Researcher: The target is a bacterial DUF3052 domain-containing protein: MNPDLIFKKLRLFPHQQKLIVNAPAAFSALLANMPHDTQITPEIMGSYDFIAVFGSNKQELEQHLRFVAGAGTYDGLFWVCYPKGTGKIKSDLKREVIRTLVDQIALQCVTQIAIDETWSALRARPAAAVGK

The starting design is a 75-residue minibinder: HPLTKEEQLALYQRKIRETDAKEKAALAEFLRVKDAHERGGGPTAKDVWLARHEKLRYSIIKLYYQQEYAKVAAQ

Here is the predicted structure of the unmutated complex.
Amino acid sequence: MNPDLIFKKLRLFPHQQKLIVNAPAAFSALLANMPHDTQITPEIMGSYDFIAVFGSNKQELEQHLRFVAGAGTYDGLFWVCYPKGTGKIKSDLKREVIRTLVDQIALQCVTQIAIDETWSALRARPAAAVGK
Amino acid sequence: HPLTKEEQLALYQRKIRETDAKEKAALAEFLRVKDAHERGGGPTAKDVWLARHEKLRYSIIKLYYQQEYAKVAAQ
């Protein structure tokens, strides 16, 4: 896995306040020397510039999204990460399911990228920011 | 000095009450800002989003303290 390419695709940079929730071990290993949080605390709620939330199925992803819905700055990077249909992980997640989940937290899906052979990521943004 | 179980439960119950009050105030503000925006008032769509997310932040903080309370209570 080429960490520089993955970081570039996600626009993940060292200076950001980062929240990385439920990441697979391979992704977490890429961040070994990059400071980040894996869960919120009340003191830093609303200050994250970069958020990535991983879920292997609808139930898991919904639970994590609900818990972090207010964690980010306005139009910060918010990635919803889920198994690729062509990958090894069988999942009930697909784009329409994720769209429904992010609508519940006042965001809309805009851009999809491939993280690696196993995971895709959808960028979620406030509707008012889209097209700017 | 570590808090006793009873002191930890009391702390989290207080945090839950304080956060609940803030959540209720933020909900009222969100509804006011949303209504003003829909009526063509001063608030922008960004203002509505920010007010909505302020309410969401207090909802999540309340959930955090409720979970911490439950963990201590189960010990």

Where do they meet?

Modeller: The binder's second helix lies across a site made largely of target loops. Binder Lys46, Trp49 and Leu50 gather around target Tyr74, while binder His53 and Arg57 hydrogen-bond to the target backbone. Farther along, binder Ile60 and its neighbours cover target Ile40, Pro42, Met45, Phe67 and Ala69. All the structures and binding changes here are computed, not measured.

Researcher: Which way does affinity move with the binder edits Lys46Phe and Gln67Asn?

Modeller: Sharply downward, in the prediction. Lys46 rests against target Tyr74 and Gln67 against target Phe67, but the mutant cannot be placed reliably, so contacts cannot explain the loss. The starting sequence remains the working design.

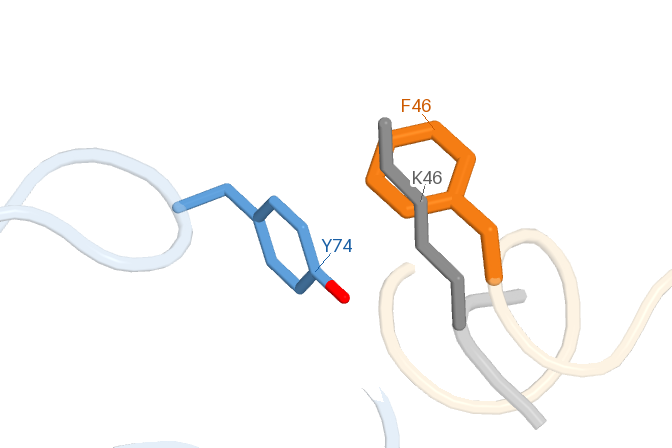
Lys46Phe beside target Tyr74, with the old side chain gray, the new one orange and target residues blue. Here and below, any dashes link polar atoms that lie close in one sampled model; some don't hold up in repeat predictions, and the text doesn't count them.

Researcher: Is the binder worse after Ile60Val and Gln67Phe?

Modeller: No, it is predicted to bind far better, and both edits enter the working design. Val60 keeps isoleucine's contacts with target Met45, Phe67 and Ala69 and adds Ile40. The binder's new Phe67 meets the target's Phe67, as glutamine did. Less bulk at 60 or aromatic packing at 67 could help, but their effects are not separated.

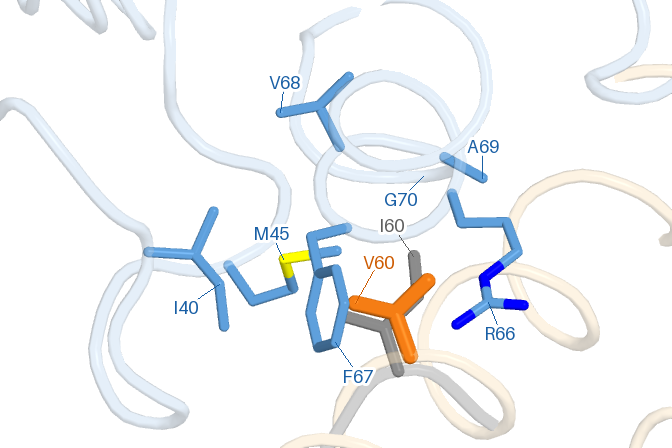
Ile60Val among target Ile40, Met45, Phe67 and Ala69.

Researcher: Would a Val60Gly mutant lose grip?

Modeller: No, its modelled grip tightens, and the edit is kept. Glycine only grazes the patch that valine packed against, while binder Trp49 regains a contact with target Leu107 lost in the previous step. Perhaps the helix settles better with no side chain here.

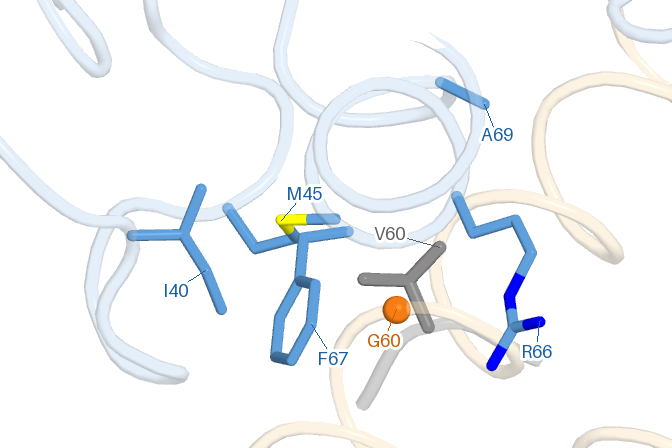
Val60Gly facing target Ile40, Met45, Arg66 and Phe67.

Researcher: Where does affinity go with Ala45Val and His53Leu?

Modeller: Predicted affinity falls steeply, so neither is kept. Val45 makes fuller contact with target Ala128. Leu53 lies against target Tyr74, giving up histidine's contact with Gly70 and its hydrogen bond to the Gly72 backbone. That lost bond may matter, though either edit could be responsible.

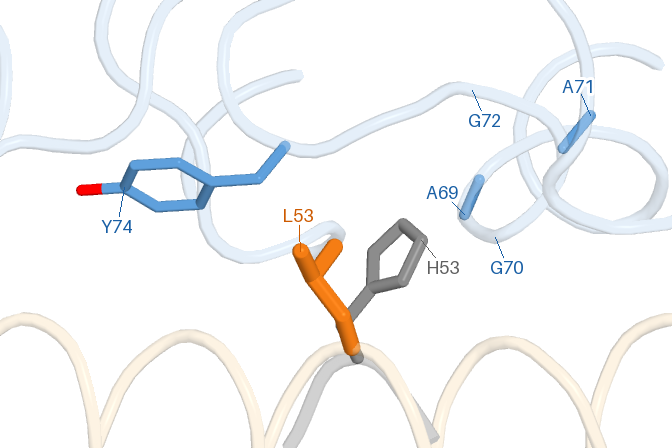
His53Leu near target Gly70, Gly72 and Tyr74.

Researcher: Do Lys46Ile and Arg57Val make a worse binder than the working design?

Modeller: Yes, far worse by prediction, and both are dropped. Ile46 still meets target Tyr74, and Val57 keeps target Met45 and adds Gly70. However, binder Trp49 stops packing against target Ala106, and binder Leu50 leaves Tyr74, suggesting a poorer fit at that end.

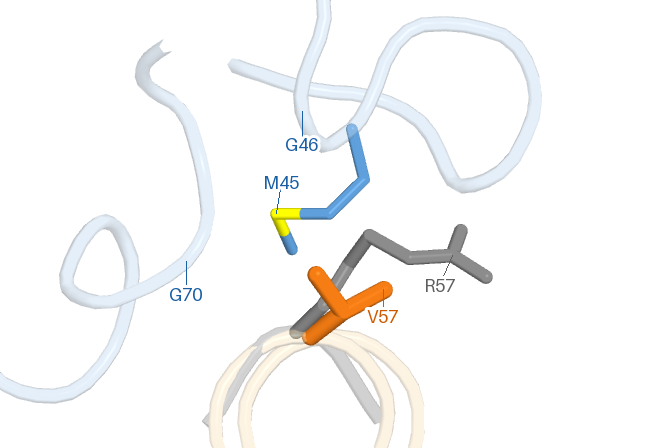
Arg57Val beside target Met45, Gly46 and Gly70.

Researcher: Would the grip loosen with Trp49Phe and His53Ile?

Modeller: No, the computed grip is about the same, and the working design stands. Phe49 retains tryptophan's packing against target Tyr74, Ala106, Leu107 and Pro126 but loses its backbone hydrogen bond to Ala106. Ile53 loses the bond to target Gly72 and only brushes the surface. New backbone bonds from binder Arg52 and Arg57 to target Asp103 and Gly70 may compensate.

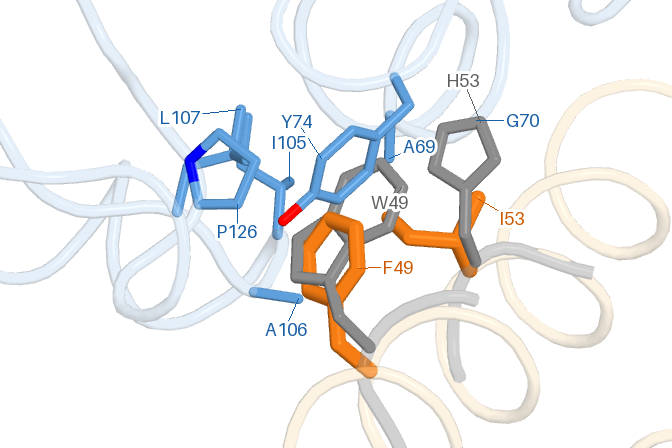
Trp49Phe and His53Ile with target Gly70, Tyr74, Ala106, Leu107 and Pro126.

Researcher: And which way does affinity move with Trp49Val and His53Ser?

Modeller: Downward, as modelled, so this pair is set aside. The same hydrogen bonds go, Ser53 scarcely reaches target Gly70, and Val49 holds only target Tyr74 and Pro126. An aromatic ring at 49 probably fills space that valine cannot, although serine may share the blame.

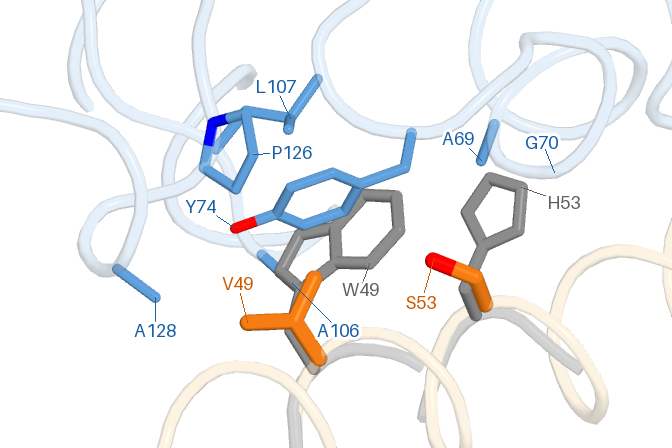
Trp49Val and His53Ser with target Gly70, Tyr74, Leu107 and Pro126.

Researcher: Is binding worse after Arg52Leu and Phe67Glu?

Modeller: No, predicted binding improves, and this becomes the working design. Arg52 touched target Ala106 and bonded to the Gln104 backbone, whereas Leu52 packs against Ile105, a plausible hydrophobic match. Glu67 makes little contact with target Phe67. Binder His53 also shifts its hydrogen bonding from target Gly72 to the backbones of Ala69 and Ile105. Neither edit can be credited alone.

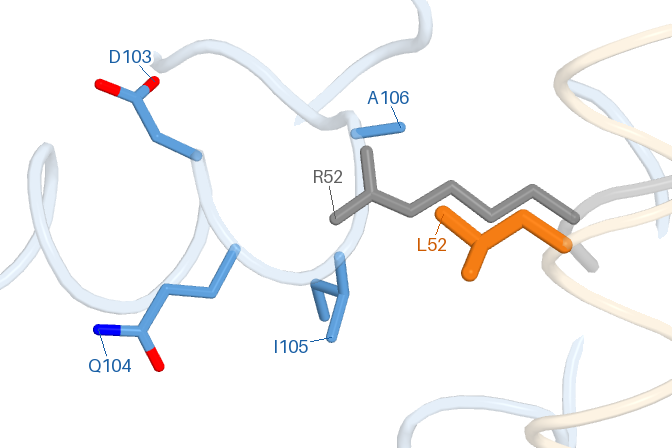
Arg52Leu beside target Gln104, Ile105 and Ala106.

Researcher: Would a Glu67Gln mutant lose its hold?

Modeller: No, its expected hold is about the same, so Glu67 stays. Glutamine restores packing against target Phe67, which suggests that neither this contact nor glutamate's charge decides much.

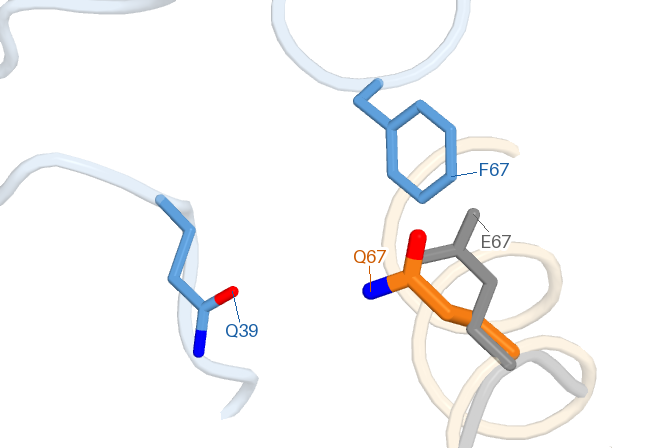
Glu67Gln near target Gln39 and Phe67.

Researcher: What direction does affinity take with His53Phe and Leu63Arg?

Modeller: It is predicted to drop a long way, and both are discarded. Phe53 trades histidine's backbone bonds for packing against target Tyr74 and Leu107. Arg63 keeps target Phe67 but replaces leucine's packing against Arg66 with a backbone bond. Binder Leu56 also loses target Ile105. A larger ring at 53 or a charge beside Phe67 could each disturb the fit.

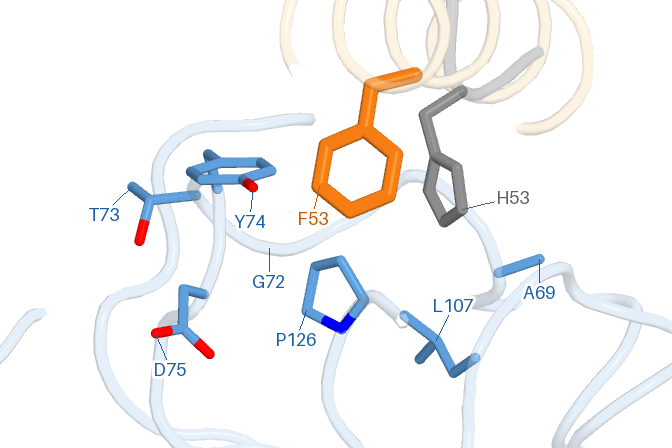
His53Phe among target Ala69, Tyr74 and Leu107.

Researcher: Is the Lys46Ala mutant a worse binder than the working design?

Modeller: Yes, it is computed to bind worse, so lysine stays. Alanine still touches target Tyr74, but lysine's long, positively charged side chain may suit that ring better. Binder His53 also moves its bonding back to target Gly72.

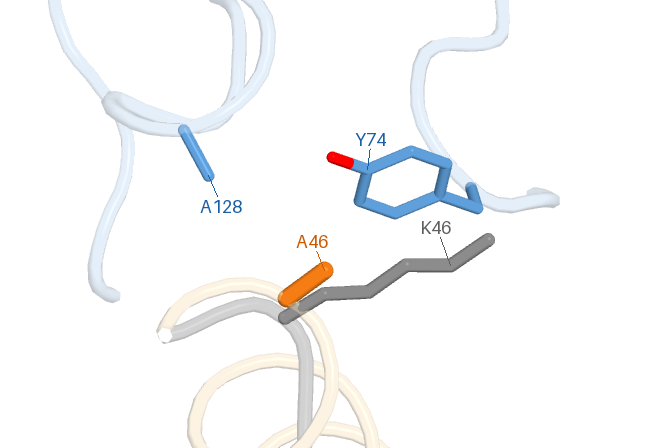
Lys46Ala with target Tyr74 and Ala128.

Researcher: Would Leu56Val weaken the grip?

Modeller: Yes, the predicted grip loosens, and leucine is retained. Leu56 spans target Ala69 and Ile105, while the shorter valine reaches only Ala69. Binder Trp49 also loses packing against target Ala106. The position seems to need leucine's reach.

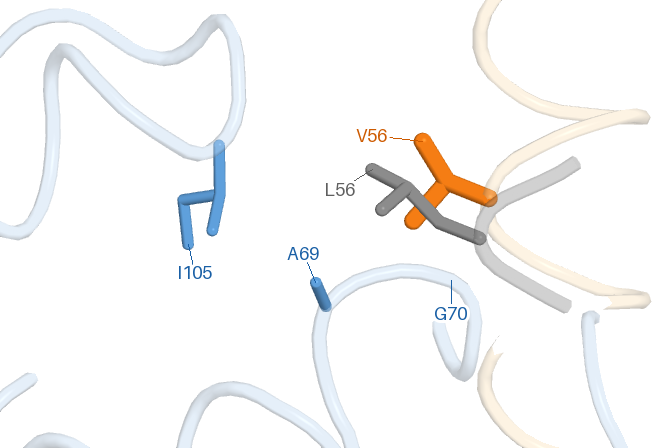
Leu56Val with target Ala69, Gly70 and Ile105.

Researcher: Which way does Gly60Asp send affinity?

Modeller: Far downward in the prediction, so glycine stays. Where glycine hardly touched, aspartate presses against target Met45, Phe67, Val68 and Ala69 and bonds to the backbones of Ala69 and Gly70. Burying a charge in this tight, mostly hydrophobic spot probably costs more than those contacts return.

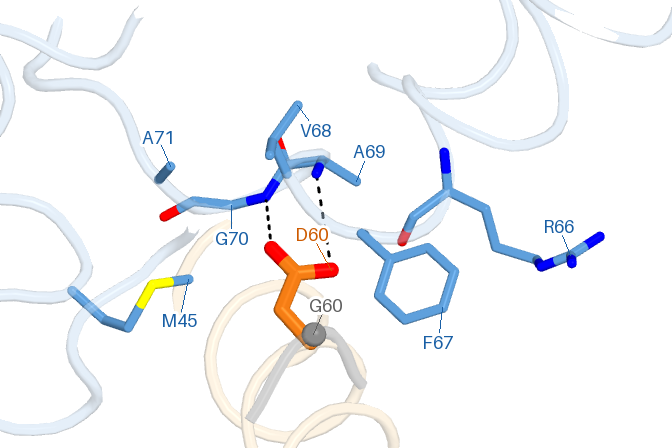
Gly60Asp among target Met45, Phe67, Val68, Ala69 and Gly70.

Researcher: Is the binder worse with Arg57Ser and Gly60Trp?

Modeller: Yes, modelled binding is much worse, and neither is adopted. Ser57 exchanges contact with target Met45 for a bond to the Gly70 backbone. Trp60 spreads over target Ile40, Thr41, Pro42 and Phe67, bonding to Phe67's backbone, while binder Leu63 and Tyr64 lose target Arg66 and Ile40 respectively. Crowding at 60 would fit the earlier mutants, though it is not isolated here.

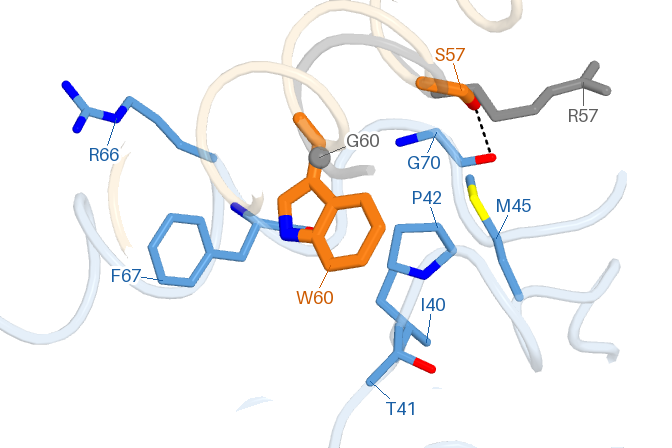
Gly60Trp and Arg57Ser with target Ile40, Pro42, Met45, Phe67 and Gly70.

Researcher: Would an Arg57Leu mutant lose grip?

Modeller: No, its predicted grip is about level, and the working design keeps arginine. Leucine preserves the contact with target Met45 and adds Gly70, so the charge appears dispensable. Binder His53 again switches to target Gly72, suggesting that this switch alone does not explain the losses with Lys46Ala and Leu56Val.

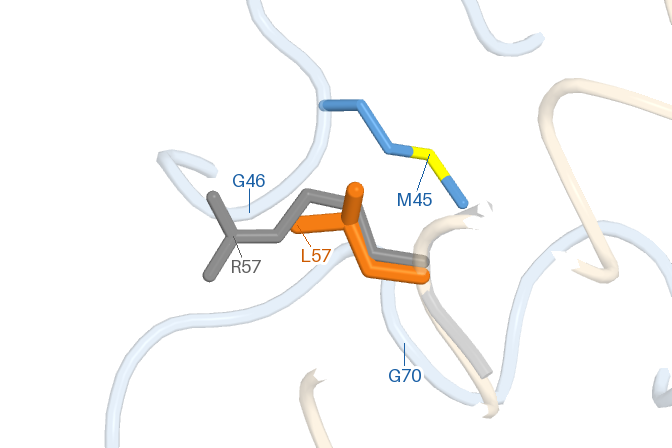
Arg57Leu beside target Met45, Gly46 and Gly70.

Researcher: Where does affinity move with Tyr12Leu and Leu31Lys?

Modeller: Essentially nowhere, as computed, and they are not carried forward. Both positions lie in the binder's first helix and make no lasting contact with the target before or after.

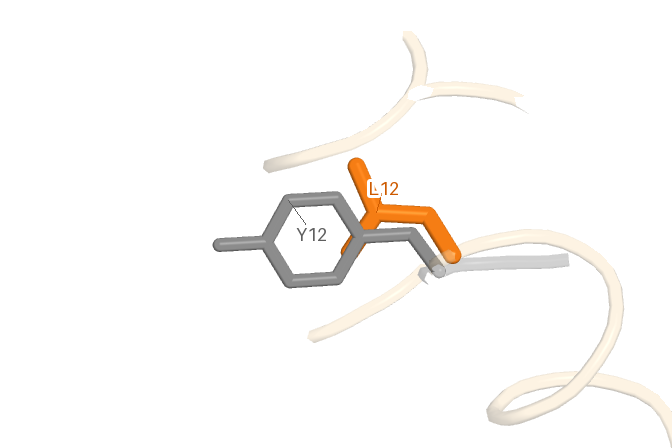
Tyr12Leu, with no target residue near enough to draw.

Researcher: Which design is best overall?

Modeller: The one carrying Arg52Leu, Ile60Gly and Gln67Glu, predicted to bind far better than the start: HPLTKEEQLALYQRKIRETDAKEKAALAEFLRVKDAHERGGGPTAKDVWLALHEKLRYSGIKLYYQEEYAKVAAQ

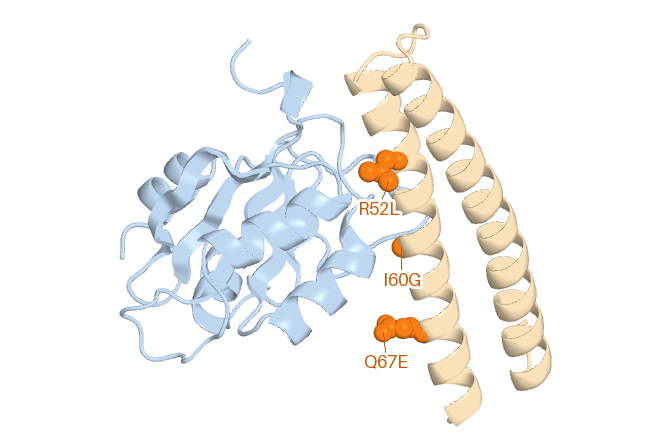
The final complex, with the target pale blue, the binder pale orange and side chains that differ from the start as orange spheres.

Researcher: What does this target want from a binder?

Modeller: The predictions favor a helix with glycine at 60, facing target Met45 and Phe67, leucine at 56, spanning target Ala69 and Ile105, and lysine at 46, against target Tyr74. Single edits support each of these.

Paired edits suggest an aromatic residue at 49 and leucine at 52. Histidine at 53 bonds to the target backbone, though isoleucine is tolerated alongside Phe49. Binder Ile61, Leu63, Tyr64 and Tyr65 cover the hydrophobic patch around target Pro42 and Phe67, but none is tested alone. Position 57 accepts arginine or leucine, and 67 glutamate or glutamine.

The predictions argue against aspartate and probably bulk at 60, and against shortening 46 or 56. Leucine or phenylalanine at 53, and phenylalanine or isoleucine at 46, appear only in pairs that fare badly. Against this target, a side chain that adds contacts can still lower predicted affinity.